The target was the DNA dC->dU-editing enzyme APOBEC-3G, with the sequence: MNPQMRNPVEAMYPGTFYFQFKNLWEANNRNETWLCFTVEVIKQRSTVSWERGVFQNQVDPETHCHAERCFLSWFRDNPLSPKKNYQVTWYTSWSPCPECAGEVAEFLARYSNVQLTIYTARLYYFWDTDYQEGLRSLSEEGASVEIMGYEDFKYCWENFVCDDGEPFKPWKGINTNFRFLERHLRKILQ

The starting design was a minibinder of 66 residues: QELEVFFQVYPKEPGIFKLAVAPNDGEIYVFKVTEEMLDEDFTIETDNYTIKFDGENKTVTVVKKQ

Structure prediction before any mutation:
């Protein structure tokens, strides 16, 4: 079976998590976006069911599929119901590129029963006006776009990593870089 | 005066990366760098700043020009 198309995996290895999600300068070999998600079905302001999983980019030149697109395809098929209200949360290693941001914004415009919150570890090409406009389009469609802080990294470790009982070990600079990225994200979304 | 600043490396193409340096809240400089450069000391001059990368400590410092 081709794993890139159908289902998310349950978790990632510890080394993959630290490599892909660290918000440090060392992103020079991180060519992929990893996406951890939860989908909660909401009734009367209470969660009545939920799912979780992990997607990564499919990096085949002929079948390239960004993690965001993989999620949207899966979500439509499992199955998205107009009678339910959904709270979707993403934890991404990189913020979305302009094309993926546009597709997600279009999805949110079409499905008003879906609320999306995105926590991103790092802002991808945050100086580029096309990338900035992509993030703005998500916010304009009602998505919440946030930077991952210490508690978000810890949550991902505990819920999306095969940790074998090992505690989350934060890195030096985790909070400093969070504050810098959060400030720049606020400037972009103004 | 010498300041340590936020910086981030971004992939672009095989063997080529972007280094973004933010000397203060309002300025972002972006440079093309190779993987080999990130293990060495180097200096970049702009109109307003001398930007120094320390390959051993993996830090960027900035000196404002007068």
């Amino acid at each position: 079976m081709n794993p890139q198309m159908r289902n998310p995996v349950e978790a990632m290895y510890p080394g993959t998590f630290y490599f892909q999600f660290k918000n440090l300068w060392e992103a020079n070999n991180r060519n992929e976006t990893w996406l951890c998600f939860t989908v909660e079905v909401i009734k009367q302001r209470s969660t009545v069911s939920w799912e979780r999983g992990v997607f990564q980019n499919q990096v085949d030149p002929e079948t390239h599929c960004h993690a965001e697109r993989c999620f949207l395809s899966w979500f439509r098929d499992n199955p998205l119901s107009p009678k339910k209200n959904y709270q979707v949360t993403w934890y991404t290693s990189w913020s979305p590129c302009p094309e993926c941001a546009g597709e997600v914004a279009e999805f949110l415009a079409r499905y008003s029963n879906v609320q999306l919150t995105i926590y991103t570890a790092r802002l991808y090409y945050f100086w580029d006006t096309d990338y900035q406009e992509g993030l703005r389009s998500l916010s304009e469609e009602g998505a919440s776009v946030e930077i991952m802080g210490y508690e978000d990294f810890k949550y991902c470790w505990e819920n999306f990593v095969c940790d074998d009982g090992e505690p989350f070990k934060p890195w030096k600079g985790i909070n400093t870089n969070f504050r810098f990225l959060e400030r720049h994200l606020r400037k972009i979304l103004q | 005066q010498e300041l340590e600043v936020f910086f981030q490396v971004y992939p672009k193409e095989p063997g080529i990366f972007k280094l973004a340096v933010a000397p203060n809240d309002g300025e972002i400089y972006v440079f093309k760098v190779t993987e080999e450069m990130l293990d060495e000391d180097f200096t970049i001059e702009t109109d307003n700043y001398t930007i120094k990368f320390d390959g051993e400590n993996k830090t960027v410092t900035v000196v404002k020009k007068q």

All structures and binding effects described here came from computation, not measurement. In the starting model, the binder's first strand ran past target Phe180, Trp25 and an aromatic loop spanning Tyr124 to Trp127. Each mutant was made from, and compared with, the best design so far, termed the working design.

The first replacement, p.Gly26Glu, altered a binder loop residue that grazed target Lys187. The resulting complex was predicted to be looser than that of the working design. No reliable pose emerged. Although glutamate could in principle pair with lysine, the loop may have depended on the backbone freedom of glycine.

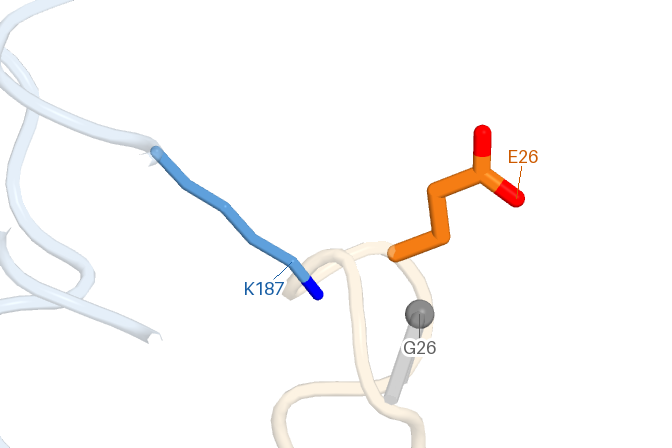
The p.Gly26Glu mutant is laid onto the earlier pose near target Lys187, with the old residue gray, the new side chain orange and the target blue. Dashes in these pictures mark polar contacts in a single prediction; the discussion ignores those that don't recur across predictions.

In the second strand, p.Phe17Asn replaced a ring resting against target Asn28. It left the modelled binder about as sticky as before and was not retained. Binder Asn17 only brushed target Asn28 and Asn29, while binder Pro11 gained contact with target Trp94 and lost its backbone hydrogen bond to Tyr125. The ring probably contributed little at this polar patch.

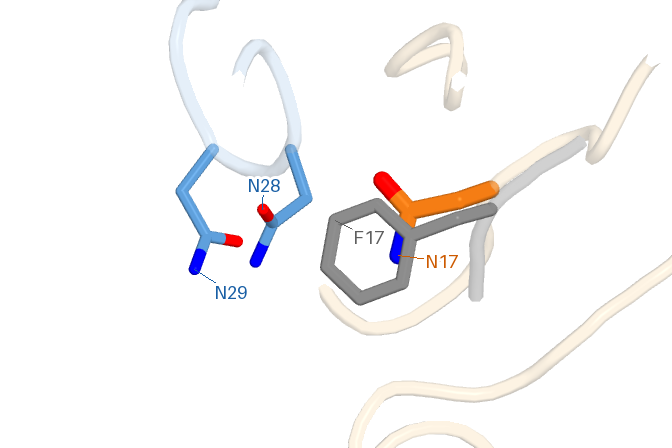
The replacement p.Phe17Asn is shown with target Asn28 and Asn29.

The replacement p.Tyr10Met changed a residue that lay against target Trp94 and Tyr124 to Trp127 and hydrogen-bonded to the backbone of Leu123. It was expected to leave binding essentially unchanged, so tyrosine stayed. Methionine lost the hydrogen bond and the contact with target Tyr124 but kept the other aromatic partners, while some contacts shifted elsewhere. A flexible nonpolar chain apparently served about as well as the ring.

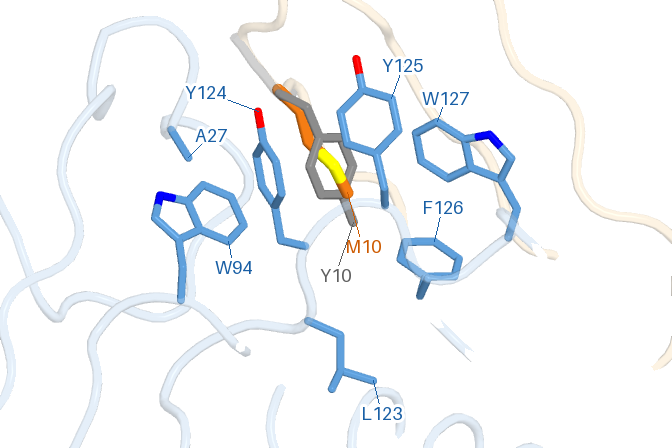
The replacement p.Tyr10Met is shown with target Trp94 and Leu123 to Trp127.

The next mutant combined p.Phe17His, p.Ile28Phe and p.Lys58Asp. On the target, the phenylalanine had touched Asn28, the isoleucine Phe126, Trp127 and His184, and the lysine Trp25. The combination was a predicted loser for binding and was set aside. It could not be placed with confidence; crowding at binder position 28 was plausible, but no single replacement could be blamed.

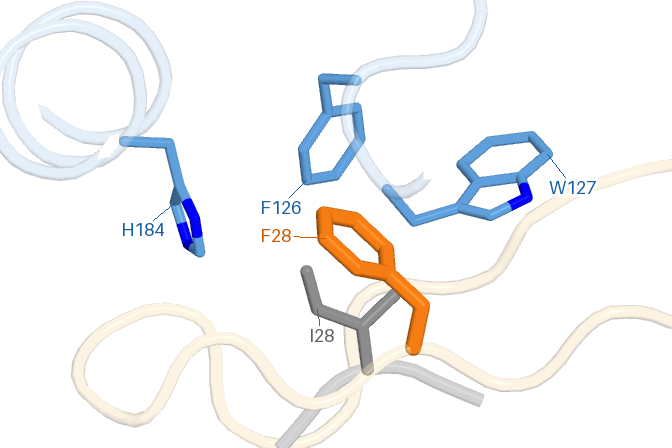
The replacement p.Ile28Phe is laid onto the earlier pose beside target Phe126, Trp127 and His184.

With p.Asp25Thr, the binder exchanged a loop aspartate that formed a salt bridge with target Arg183 and a backbone hydrogen bond with Lys187. The computed complex was likely looser, and aspartate was kept. The mutant's pose was uncertain, but threonine lacks the negative charge that presumably suited this basic stretch of target helix.

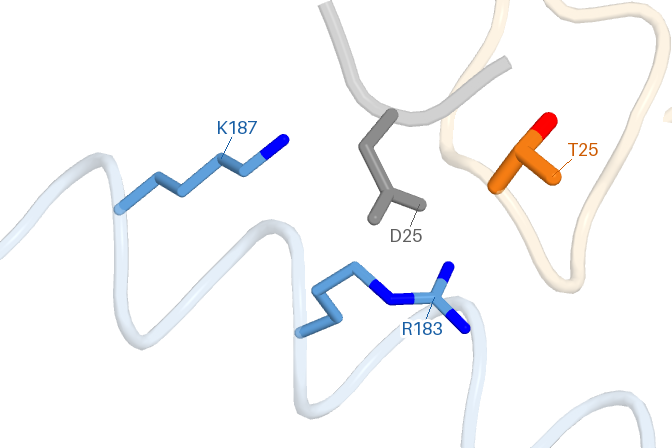
The replacement p.Asp25Thr is shown with target Arg183 and Lys187.

In the first strand, p.Phe6Tyr added a hydroxyl to a ring lying against target Asn177 and Phe180. It rendered the modelled binder stickier and entered the working design. Binder Tyr6 kept both partners and also reached target Phe126 and Leu181, while binder Gln8 met target Trp94. No new hydrogen bond appeared, which suggested that the benefit came from fuller packing.

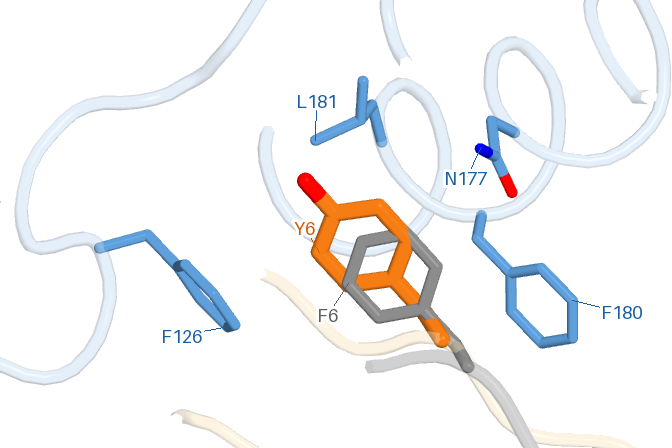
The replacement p.Phe6Tyr is shown with target Phe126, Asn177, Phe180 and Leu181.

Further along that strand, p.Pro11Leu replaced a proline that touched target Asn31 and hydrogen-bonded through its backbone to Tyr125. It was expected to weaken the complex and was dropped. Leucine still met target Asn31 but lost the hydrogen bond, so the proline ring may have held the backbone in a favorable orientation.

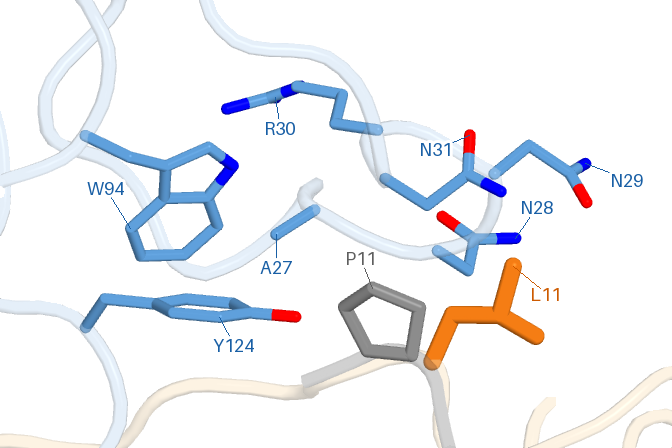
The replacement p.Pro11Leu is shown with target Ala27 to Asn31, Trp94 and Tyr124.

The replacement p.Ala20Leu enlarged a second-strand residue in contact with target Trp127. It was a predicted winner and joined Tyr6 in the working design. Leucine spanned target Phe126 and Trp127, and binder Asp25 recovered a salt bridge with target Arg183 that had lapsed. Binder Tyr6 lost contact with target Phe126, and binder Val9 and Tyr10 lost hydrogen bonds to the target backbone. Better coverage of the aromatic pair probably outweighed these losses.

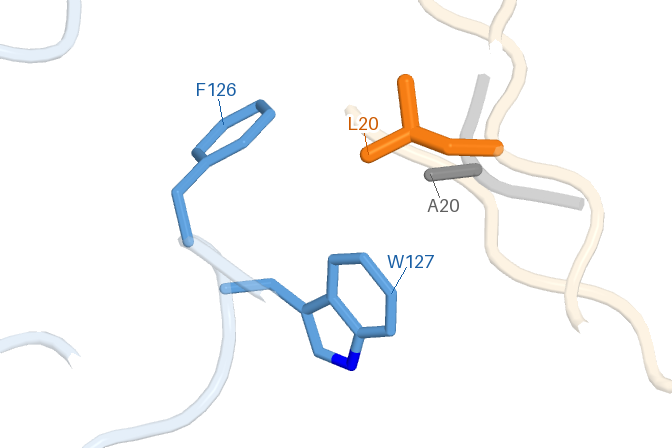
The replacement p.Ala20Leu is shown with target Phe126 and Trp127.

Another mutant carried p.Tyr6Phe, p.Val9Ile and p.Leu20Val. The tyrosine had contacted target Asn177, Phe180 and Leu181, the valine Trp25 and Asn28, and the leucine Phe126 and Trp127. Its complex was predicted to be far looser, and the working design stood. No dependable pose was obtained. Trimming binder positions 6 and 20 may have undone the earlier gains, although the three effects were not separated.

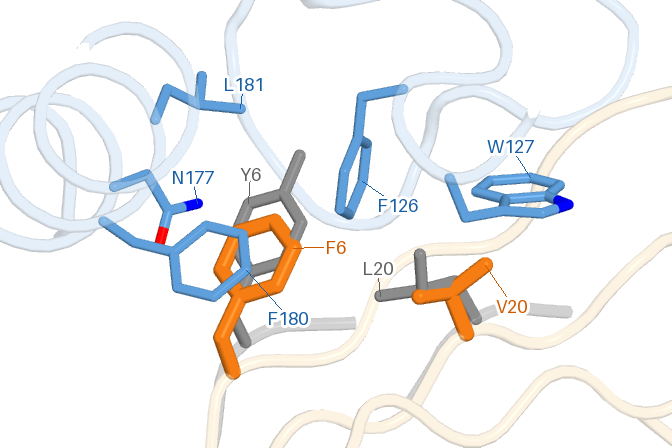
The replacements p.Tyr6Phe and p.Leu20Val are shown with target Phe126, Trp127, Asn177, Phe180 and Leu181.

The replacement p.Phe7Ile exchanged a first-strand ring that leaned on target Trp25. The modelled binder was neither appreciably more nor less sticky, and the change was not adopted. Isoleucine met the same tryptophan, suggesting that nonpolar bulk sufficed without aromaticity.

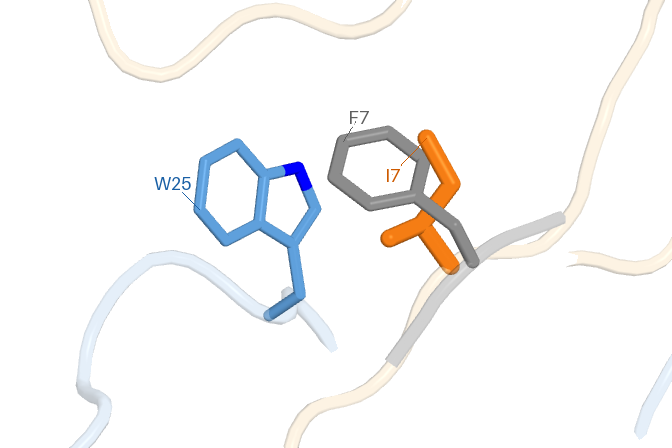
The replacement p.Phe7Ile is shown with target Trp25.

In a binder loop, p.Ile28Gly removed a side chain that sat against target Phe126 and His184. It was expected to weaken the complex greatly, so isoleucine remained. The mutant had no well-defined placement. Glycine probably both vacated a hydrophobic contact and made the loop more mobile.

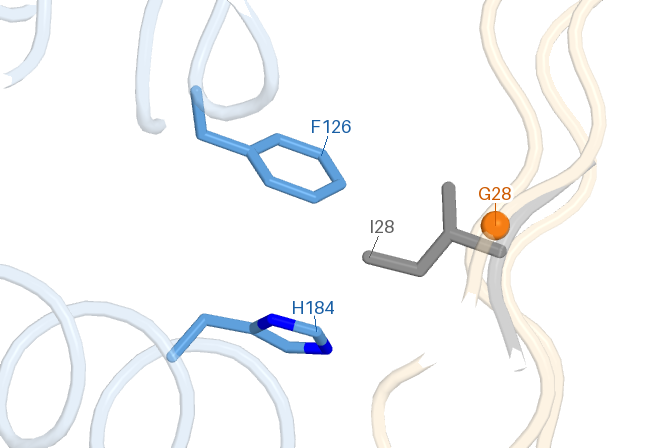
The replacement p.Ile28Gly is shown with target Phe126 and His184.

The first strand then received p.Phe7Ile, p.Val9Ile and p.Lys12Tyr together. The phenylalanine had touched target Trp25, the valine Trp25 and Asn28, and the lysine, marginally, Tyr125. This mutant was a predicted winner by a wide margin and became the working design. Both isoleucines rested on target Trp25, while binder Tyr12 only skimmed target Tyr125. Binder Val60 also reached target Trp25, and binder Lys58 moved from it to target Ala27. A better fit around the tryptophan was plausible, but the contacts did not fully explain so large a gain. No replacement could be credited individually, and p.Phe7Ile alone had been neutral.

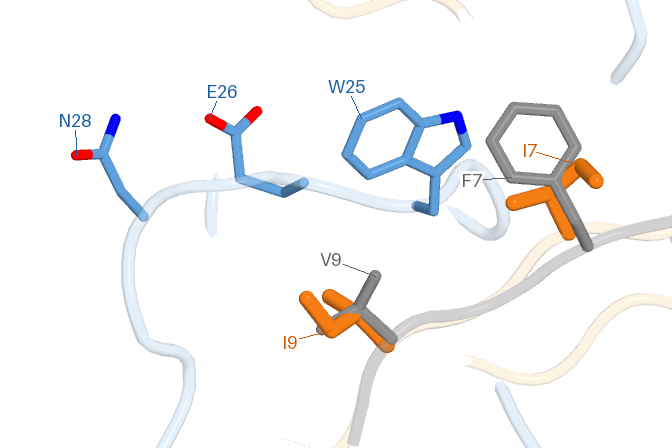
The replacements p.Val9Ile and p.Phe7Ile are shown with target Trp25, Glu26 and Asn28.

The combination of p.Tyr6Trp, p.Leu20Val and p.Asn24Val altered the tyrosine against target Asn177, Phe180 and Leu181, the leucine against Phe126 and Trp127, and a loop asparagine that scarcely reached Phe180. It rendered the modelled binder far less sticky and was discarded. With no trustworthy pose, the cause remained open: tryptophan may have been too large, valine too short at position 20, or the loop intolerant of a branched residue.

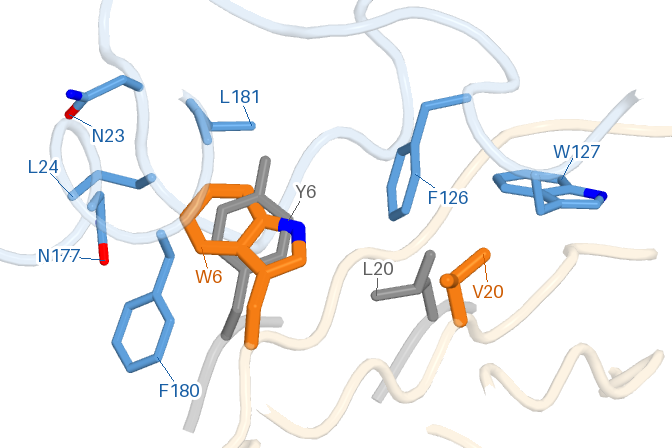
The replacements p.Tyr6Trp and p.Leu20Val are shown with target residues including Phe126, Trp127, Asn177, Phe180 and Leu181.

A further mutant bore p.Tyr6Phe, p.Ile28Glu and p.Val30Leu. The tyrosine had met target Asn177, Phe180 and Leu181, the isoleucine Phe126 and His184, and the third-strand valine Trp127. The set was expected to weaken the complex severely and was not carried forward. Its binding geometry was unresolved. A charge at the nonpolar position 28 could have been costly, though either accompanying replacement might have contributed.

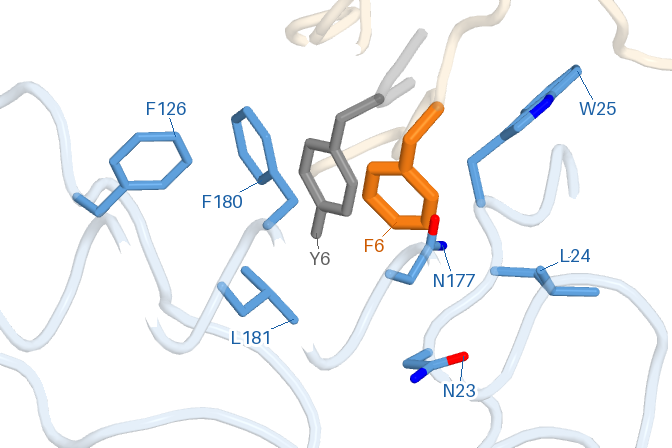
The replacement p.Tyr6Phe is laid onto the earlier pose among target residues including Phe126, Asn177, Phe180 and Leu181.

The replacement p.Glu4Arg reversed the charge of a binder loop residue touching target Thr176. The computed complex was far looser, and glutamate was kept. Arginine still met the threonine, but the pose shifted: binder Phe17 left target Asn29, binder Val60 left target Trp25, and binder Lys58 returned from target Ala27 to Trp25. The longer, positive side chain may thus have disturbed packing elsewhere in the interface.

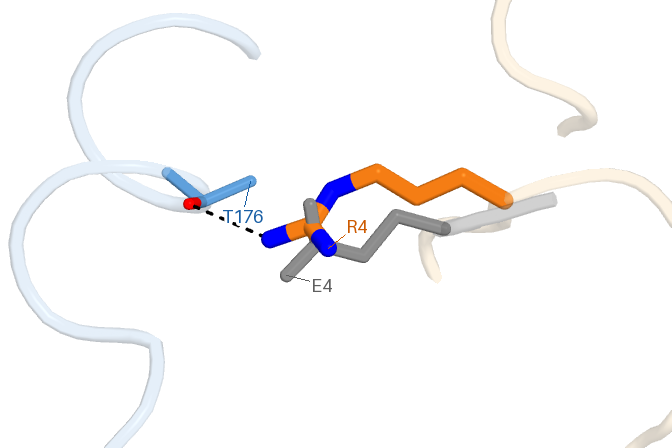
The replacement p.Glu4Arg is shown with target Thr176.

The best design overall carried p.Phe6Tyr, p.Phe7Ile, p.Val9Ile, p.Lys12Tyr and p.Ala20Leu. It had a confidently modelled interface and was predicted to bind far better than the starting design. Its sequence was: QELEVYIQIYPYEPGIFKLLVAPNDGEIYVFKVTEEMLDEDFTIETDNYTIKFDGENKTVTVVKKQ

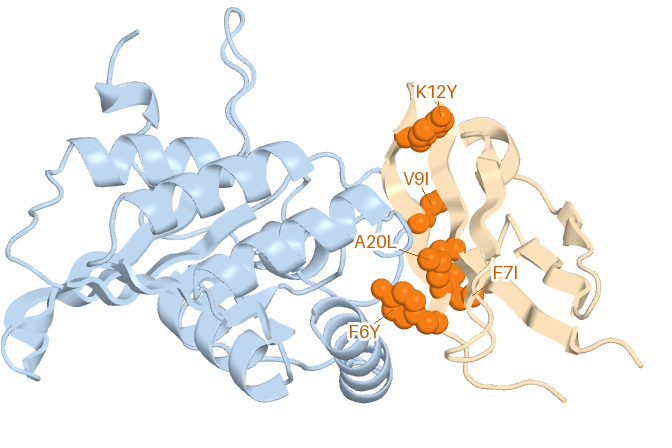
The final complex is shown with the target pale blue, the binder pale orange and the side chains that differ from the start as orange spheres.

Taken together, the predictions favored a binder that covered the target's aromatic residues with well-fitted, largely nonpolar side chains. They favored tyrosine at binder position 6 against target Asn177, Phe180 and Leu181, leucine at 20 against Phe126 and Trp127, and isoleucine at 28 against Phe126 and His184. Isoleucines at 7 and 9, on target Trp25, were favored as a set with tyrosine at 12. Position 10 accepted tyrosine or methionine among the target's rings, and position 17 did not need an aromatic residue. Around this core, the predictions favored keeping binder Pro11, Gly26, Glu4 and Asp25, the last opposite target Arg183. They argued against stripping the side chain from position 28, placing arginine at 4 or removing the charge at 25, and, less certainly because the evidence came from combined replacements, against tryptophan at 6, valine at 20 and a ring or an acid at 28.